Side-chain replacements in a minibinder for a DUF3301 protein

The target is a bacterial DUF3301 domain-containing protein.

Target sequence: MNPTEGLLLAGLAGLGVFWWDGLQKRELALQAARRVCEQAGVQFLDDTVALRKMALRRDPDMRARVYREYSFEYSSVGDDRQAGRVYLLGNKLLSADLLS

Starting binder sequence: HHEEEELIAKAFLLLDILDILEDNFPPGSDLAKKIREISDDLRAALRSGDIEKLAKVYESAIKRYIELLKENKDDPNAAAGVAFYEAGLKIAQ

Predicted structure:
């Protein structure tokens, strides 16, 4: 296996891992959105969690990390739709906010 | 000169793959720790300035990473990585 073929195959394996990790990160965002809505006494609207932004960030050690920002919606009075955001860096929940 | 620069560039790309990959598993998990060991070895080889050492560590890192995924197919992330790797092998045939 030459060095270029090895890198391409490693990249393909990495894409597979990355693809499934994205599904797991959406579940983390959903859980955070549900929790913040419960704490605020508002109704989280199911199936509204969507990836809004993804970026590559580097820490001071030059290690690559994937930043993800999700949108969701909630209802405060039963017939309204309000926006929320969840912010992730890798596996870490940075914050979950109700935008009103 | 050219081949050495190309290897160094490939090694930095492999580091990015490994760093992102580590972040796909729970911090402190066995998988995350083993990925970190591979990336740390690759970083050390890059810092050494020894191109022959870098070539050996680079090739070993690719093999170790793939075998790590194969050994941990119970994890859905690792299983997906193996499936993509195996599809790539079939295309290369």
């Amino acid at each position: 296996m030459n060095p270029t073929e090895g890198l391409l195959l490693a990249g393909l394996a990495g894409l597979g891992v990355f693809w499934w990790d994205g599904l797991q990160k959406r579940e983390l965002a959903l859980q955070a959105a549900r929790r913040v809505c419960e704490q605020a006494g508002v109704q989280f609207l199911d199936d509204t969690v969507a990836l809004r932004k993804m970026a590559l960030r580097r820490d001071p050690d030059m290690r690559a990390r994937v930043y993800r920002e999700y949108s969701f919606e909630y209802s405060s009075v039963g017939d309204d739709r309000q926006a929320g955001r969840v912010y992730l860096l890798g596996n870490k929940l940075l914050s979950a906010d109700l935008l009103s | 000169h050219h081949e050495e620069e190309e290897l160094i560039a490939k090694a930095f790309l492999l580091l990015d793959i490994l760093d992102i990959l580590e972040d796909n598993f729970p911090p402190g998990s066995d998988l995350a720790k083993k990925i970190r060991e591979i990336s740390d070895d690759l970083r050390a080889a890059l810092r050494s300035g020894d191109i022959e050492k870098l070539a050996k560590v680079y090739e070993s890192a690719i093999k170790r990473y793939i075998e790590l995924l194969k050994e941990n197919k119970d994890d859905p992330n690792a299983a997906a990585g193996v499936a993509f790797y195996e599809a790539g092998l079939k295309i290369a045939q």

Nothing here rests on binding measurements; every structure and effect is a prediction.

The first mutant changes binder Asp19 to Lys and Ser39 to Trp. Asp19 forms a salt bridge with target Arg63, rests against Ala64 and hydrogen-bonds through its backbone to Arg65, while Ser39 only grazes Arg63. The mutant scores far below the parent, meaning the best design so far, and has no reliable binding pose. Placing a positive charge beside arginines is a likely cause, though the bulky tryptophan may contribute.

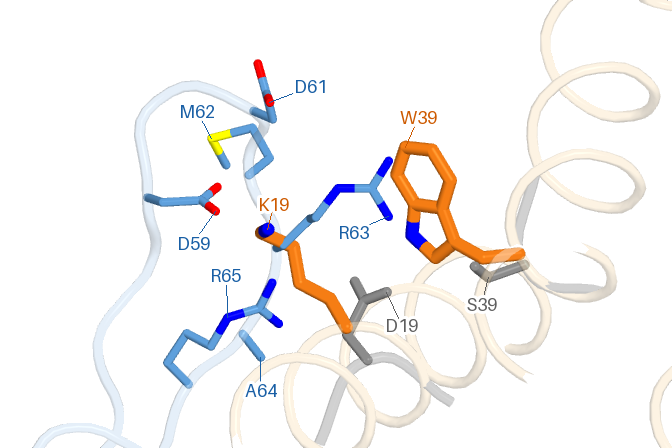
Asp19 to Lys and Ser39 to Trp on the parent's pose, with old side chains gray, new ones orange and target residues, including Arg63 and Arg65, blue. Dashes in these pictures mark polar contacts in a single prediction; a bond that most other predictions lack is treated as absent in the text.

Next, binder Tyr58 and Tyr85 both become Phe. Tyr58 touches target Pro3 and hydrogen-bonds to its backbone, and Tyr85 lies against target Leu9 and Ala13. This pair is predicted to bind worse, with its placement uncertain. Phenylalanine keeps the ring but lacks the hydroxyl, so losing the bond to Pro3 may matter.

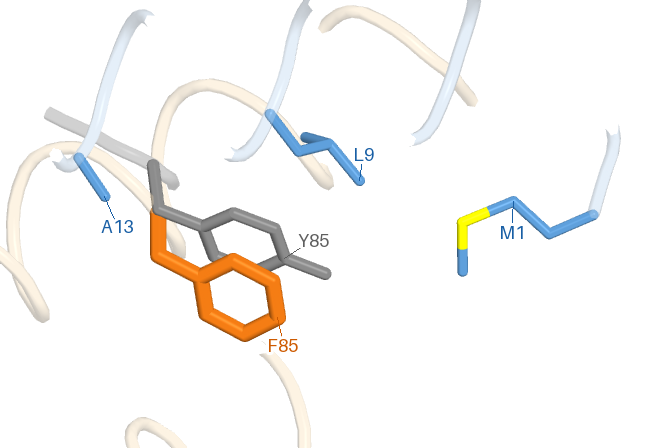
Tyr85 to Phe near target Leu9 and Ala13.

Binder Ile20 to Tyr alters a side chain nestled among target Leu56, Ala64 and Val66. The replacement is expected to reduce affinity. No dependable pose emerges, but this nonpolar patch plausibly suits a compact aliphatic group better than a long ring with a polar tip.

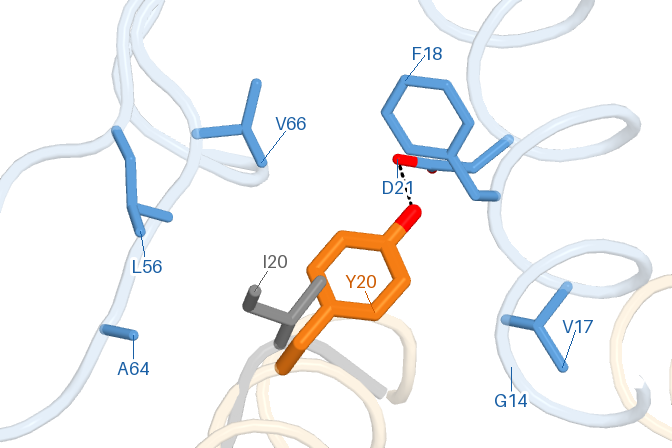
Ile20 to Tyr near target Leu56, Ala64 and Val66.

Another mutant combines binder Asp40 to Lys with Tyr85 to Trp. Asp40 pairs with the charge of target Arg63, while Tyr85 meets target Leu9 and Ala13. Predicted binding is far weaker, and the new contacts cannot be assigned. Charge reversal beside Arg63 is again a suspect, although its effect cannot be separated from that of the larger ring.

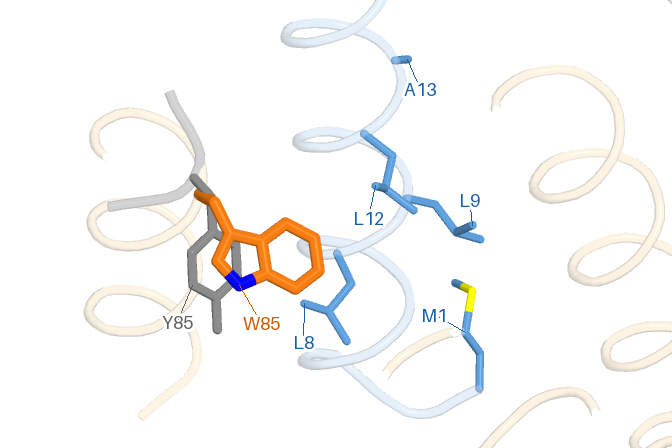
Tyr85 to Trp near target Leu9, Leu12 and Ala13.

Binder Tyr65 to Lys replaces a ring that covers target Ala10 and Ala13 and hydrogen-bonds to the backbone of Ala10 and Gly14. It scores far below the parent and cannot be placed reliably. These small target residues probably offer nothing to compensate a partly buried charge.

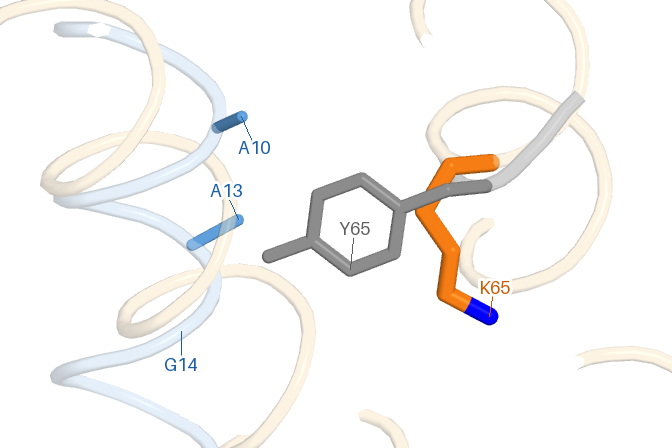
Tyr65 to Lys on the parent's pose, near target Ala10, Ala13 and Gly14.

Binder Pro27 to His comes with Asn77 to Val. Pro27, in a loop, brushes target Asn91; Asn77 touches target Val17, Trp20 and Asp21 and bonds to the Asp21 backbone. The mutant is predicted to bind more weakly, with no clear pose. Valine's side chain cannot hydrogen-bond, which may matter, as may the loss of proline's rigidity.

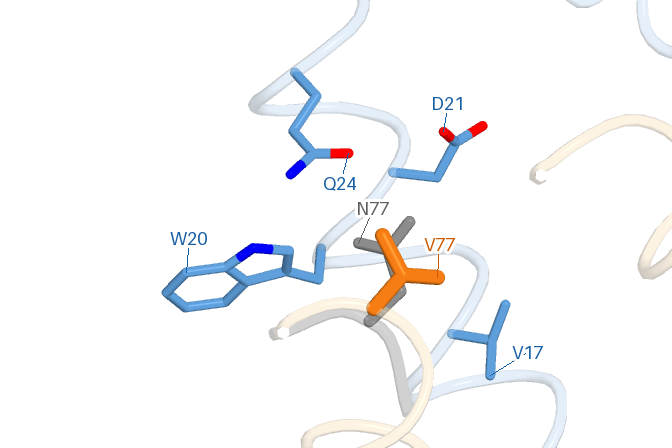
Asn77 to Val near target Val17, Trp20 and Asp21.

The next replacements are binder Phe25 to His and Gly81 to Phe. Phe25 leans on target Val17 and bonds through its backbone to Asn91, while Gly81 lies just at the reach of target Ala13, Gly16 and Val17. Together they are expected to reduce affinity sharply. Without a trustworthy pose, one can only infer that a ring at 81 crowds the target helix, or that histidine covers Val17 less well.

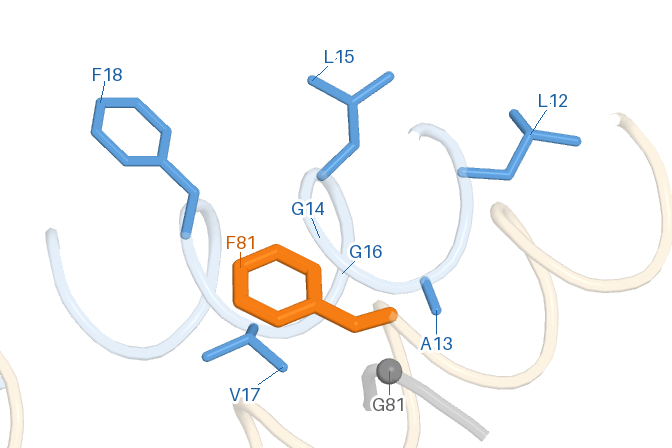
Gly81 to Phe on the parent's pose, near target Ala13, Gly16 and Val17.

Binder Asn24 to Lys changes a residue lying against target Val17 and Asp21. The mutant scores below the parent, and its pose is unresolved. A nearby acid does not guarantee that lysine helps: its length may fit poorly, or target Lys25 and Arg68 may repel it.

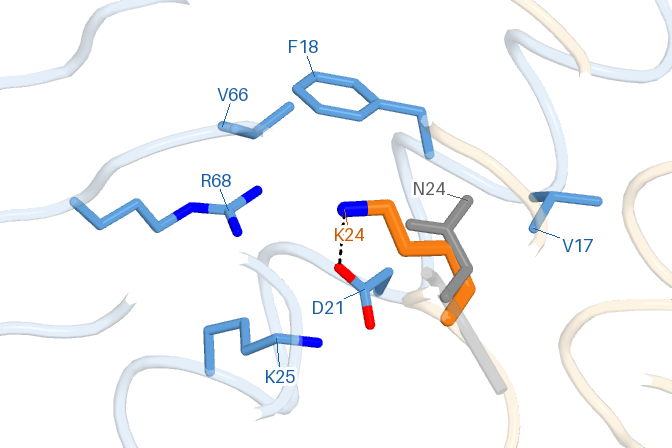
Asn24 to Lys near target Val17, Asp21, Lys25 and Arg68.

Binder Pro27 to Ala is paired with Ile62 to Glu. Pro27 has only glancing contact with target Asn91, whereas Ile62 sits on target Gly6. The pair is predicted to bind worse and yields no settled complex. A carboxylate against glycine would lose water without gaining a countercharge, though the loop replacement could also be responsible.

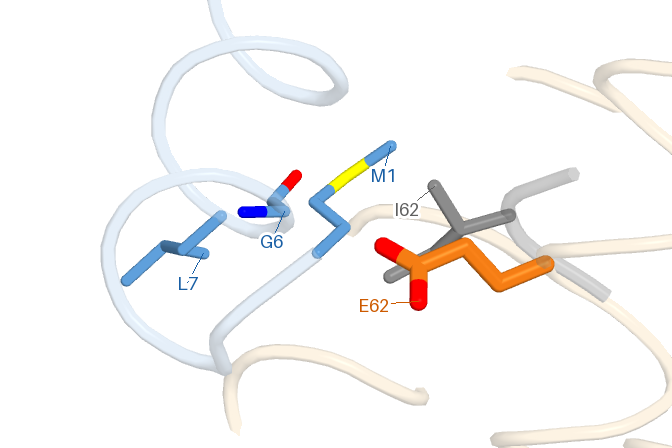
Ile62 to Glu near target Gly6 and Leu7.

Binder Leu21 to Ser shortens a first-helix side chain that rests on target Val17. This mutant is predicted to bind better and becomes the parent. Ser21 scarcely reaches Val17, but binder Ile17 now meets target Ala10 and Gly11, and binder Asp19 bonds to the backbone of target Ala64. Meanwhile, binder Tyr65 loses its packing on target Ala10 and Ala13 and its bond to Ala10. The smaller residue may let the first helix settle closer, so the benefit seems indirect.

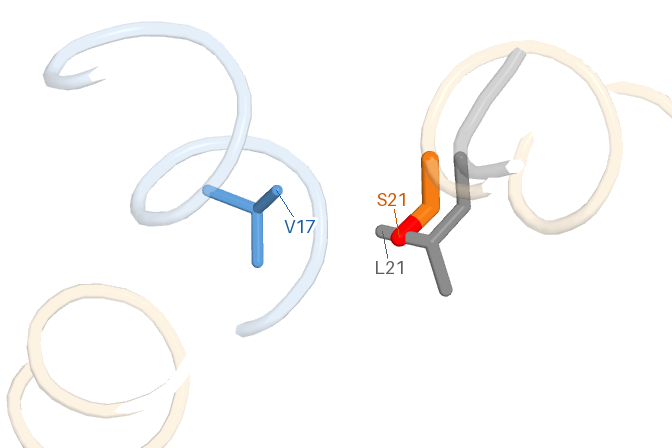
Leu21 to Ser beside target Val17.

On this parent, binder Lys10 to Gln is combined with Tyr65 to Arg. Lys10 hydrogen-bonds to target Thr4 and lies along Thr4 and Leu7; Tyr65 now only skims the target helix. The result scores far below the parent, with no credible pose. As with lysine, a charge at 65 may be poorly tolerated, but losing Lys10 could also be costly.

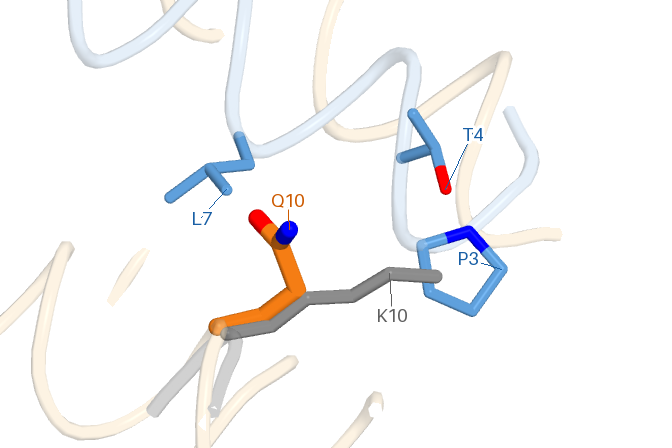
Lys10 to Gln on the parent's pose, near target Pro3, Thr4 and Leu7.

Binder Asp19 to Pro is tried with Ala78 to Leu. Asp19 engages target Arg63, Ala64 and Arg65, while Ala78 hardly contacts target Val17. Predicted affinity falls steeply, and the binding geometry is uncertain. Proline removes the charge and probably distorts the helix, and leucine may add crowding.

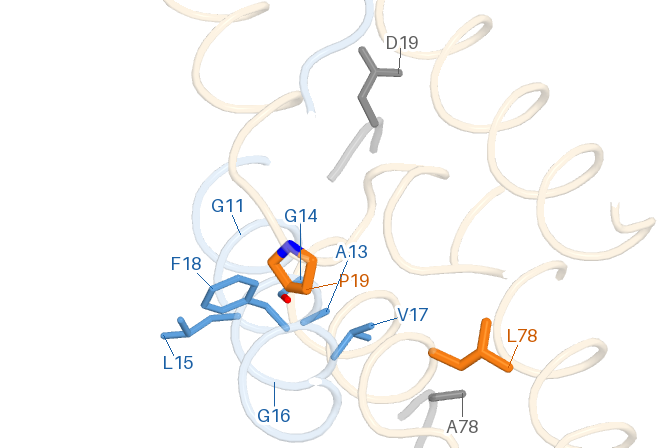
Asp19 to Pro and Ala78 to Leu on the parent's pose, with target Ala13 through Phe18.

Binder Asp19 to Gly, made alone, removes the side chain that pairs with target Arg63 and bonds to the Ala64 backbone. It is predicted to bind far worse, again without a reliable pose. This isolates position 19 as important. Lysine, proline and glycine all lack the carboxylate, a likely shared cause, though glycine may also loosen the helix.

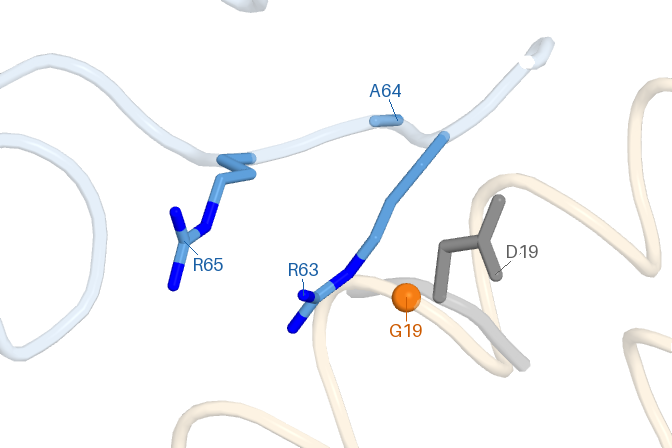
Asp19 to Gly near target Arg63, Ala64 and Arg65.

Binder Asn77 to Lys changes a residue that, in the current parent, simply rests against target Asp21. The replacement is expected to enhance affinity greatly and is carried forward. Lys77 forms a salt bridge with target Asp21, hydrogen-bonds to Gln24 and lies against Trp20. Binder Asn24 also gains a bond to Asp21, while binder Asp19 loses its bond to target Ala64. Lysine seems to fit because its long carbon chain covers the ring while its charged tip reaches polar partners, which valine cannot do.

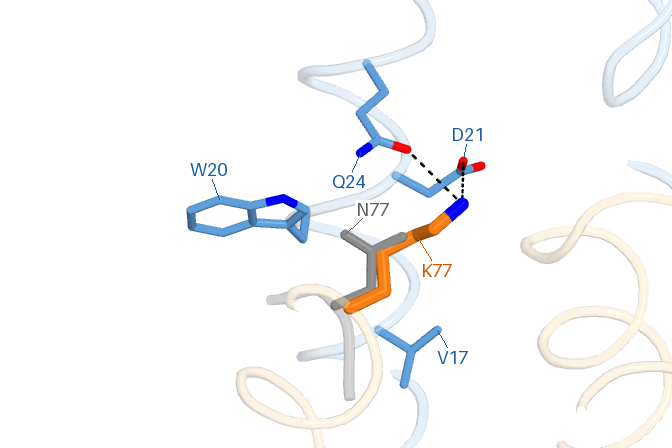
Asn77 to Lys near target Trp20, Asp21 and Gln24.

Binder Ser39 to Gln lengthens a residue that now hydrogen-bonds to target Arg63. The mutant scores below the parent. Gln39 makes little contact with Arg63, which also loses its salt bridge to binder Asp40 and its packing with binder Arg43. The longer side chain probably disturbs the arrangement around this arginine.

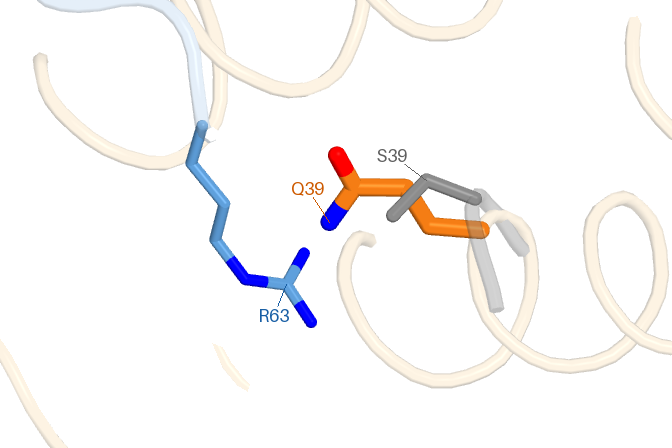
Ser39 to Gln beside target Arg63.

Binder Asn24 to Ala is combined with Ala92 to Leu. Asn24 touches target Val17 and hydrogen-bonds to Asp21, while Ala92 just reaches target Glu5. The mutant is predicted to bind more tightly, and both replacements are kept. Ala24 still touches Asp21 without the bond, Leu92 lies against target Glu5 and Leu9, and binder Asp19 regains its bond to the target Ala64 backbone. Added nonpolar contact at 92 or a small, helix-favoring residue at 24 could explain the gain; neither is tested alone.

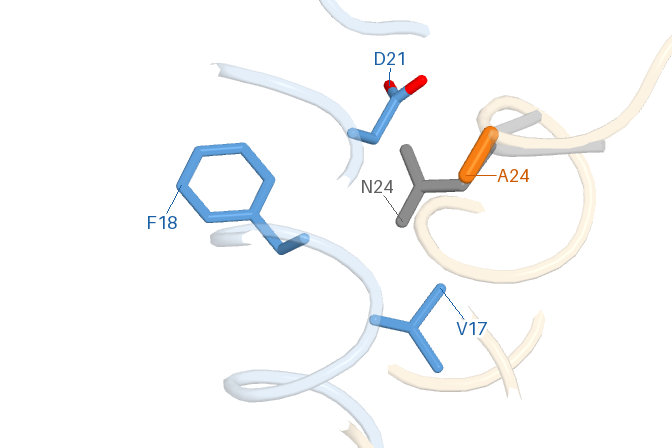
Asn24 to Ala near target Val17, Phe18 and Asp21.

Binder Pro76 to Asp replaces a residue resting on target Trp20. It scores about level with the parent, which is retained. Asp76 also touches Trp20, suggesting that this contact does not specifically need proline.

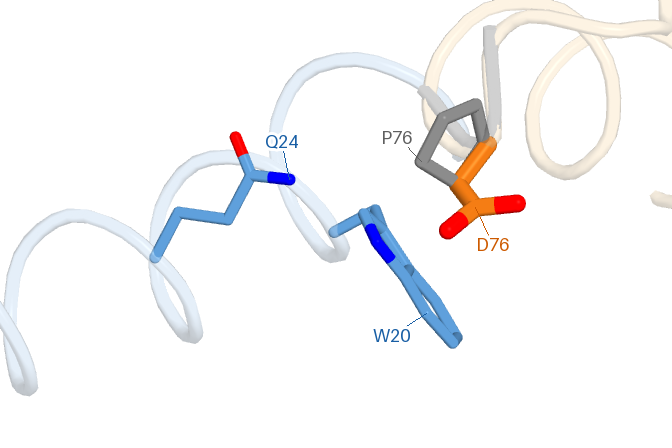
Pro76 to Asp near target Trp20 and Gln24.

The best design overall carries Leu21 to Ser, Asn24 to Ala, Asn77 to Lys and Ala92 to Leu, and is predicted to bind far better than the start, in a confidently modelled pose.

Final binder sequence: HHEEEELIAKAFLLLDILDISEDAFPPGSDLAKKIREISDDLRAALRSGDIEKLAKVYESAIKRYIELLKENKDDPKAAAGVAFYEAGLKILQ

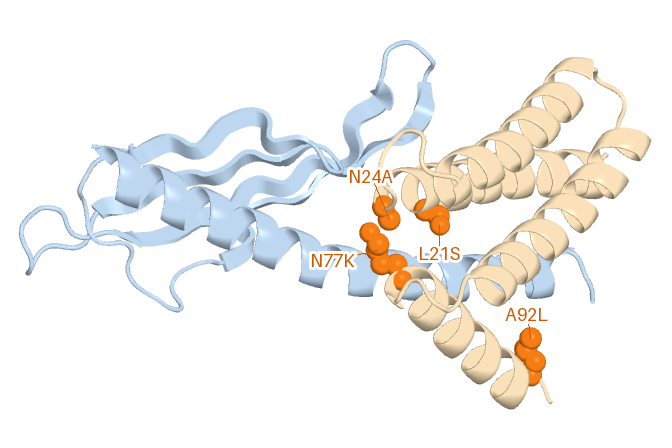
The final complex, with the target pale blue, the binder pale orange and side chains that differ from the start as orange spheres.

The predictions favor matched charges around a closely fitted nonpolar surface. At target Arg63, they favor binder Asp19, supported by a small Ser39 and probably Asp40, with binder Ile20 covering nearby target Leu56 and Val66. At target Trp20, Asp21 and Gln24, they favor the long, positive Lys77. Along the rest of the target helix, the favored binder keeps Lys10 and Tyr58 for hydrogen bonds and uses Ile17, Phe25, Ile62, Phe84, Tyr85 and Leu92 for packing, although none of these is tested alone. Small residues suit binder position 21 and perhaps 24 and 81.

The predictions argue against removing the binder's acid at 19, or placing tyrosine at 20, lysine at 24, a longer side chain at 39 or a positive charge at 65. Paired replacements also caution, less firmly, against lysine at 40, an acid at 62 and added bulk at 78 or 81.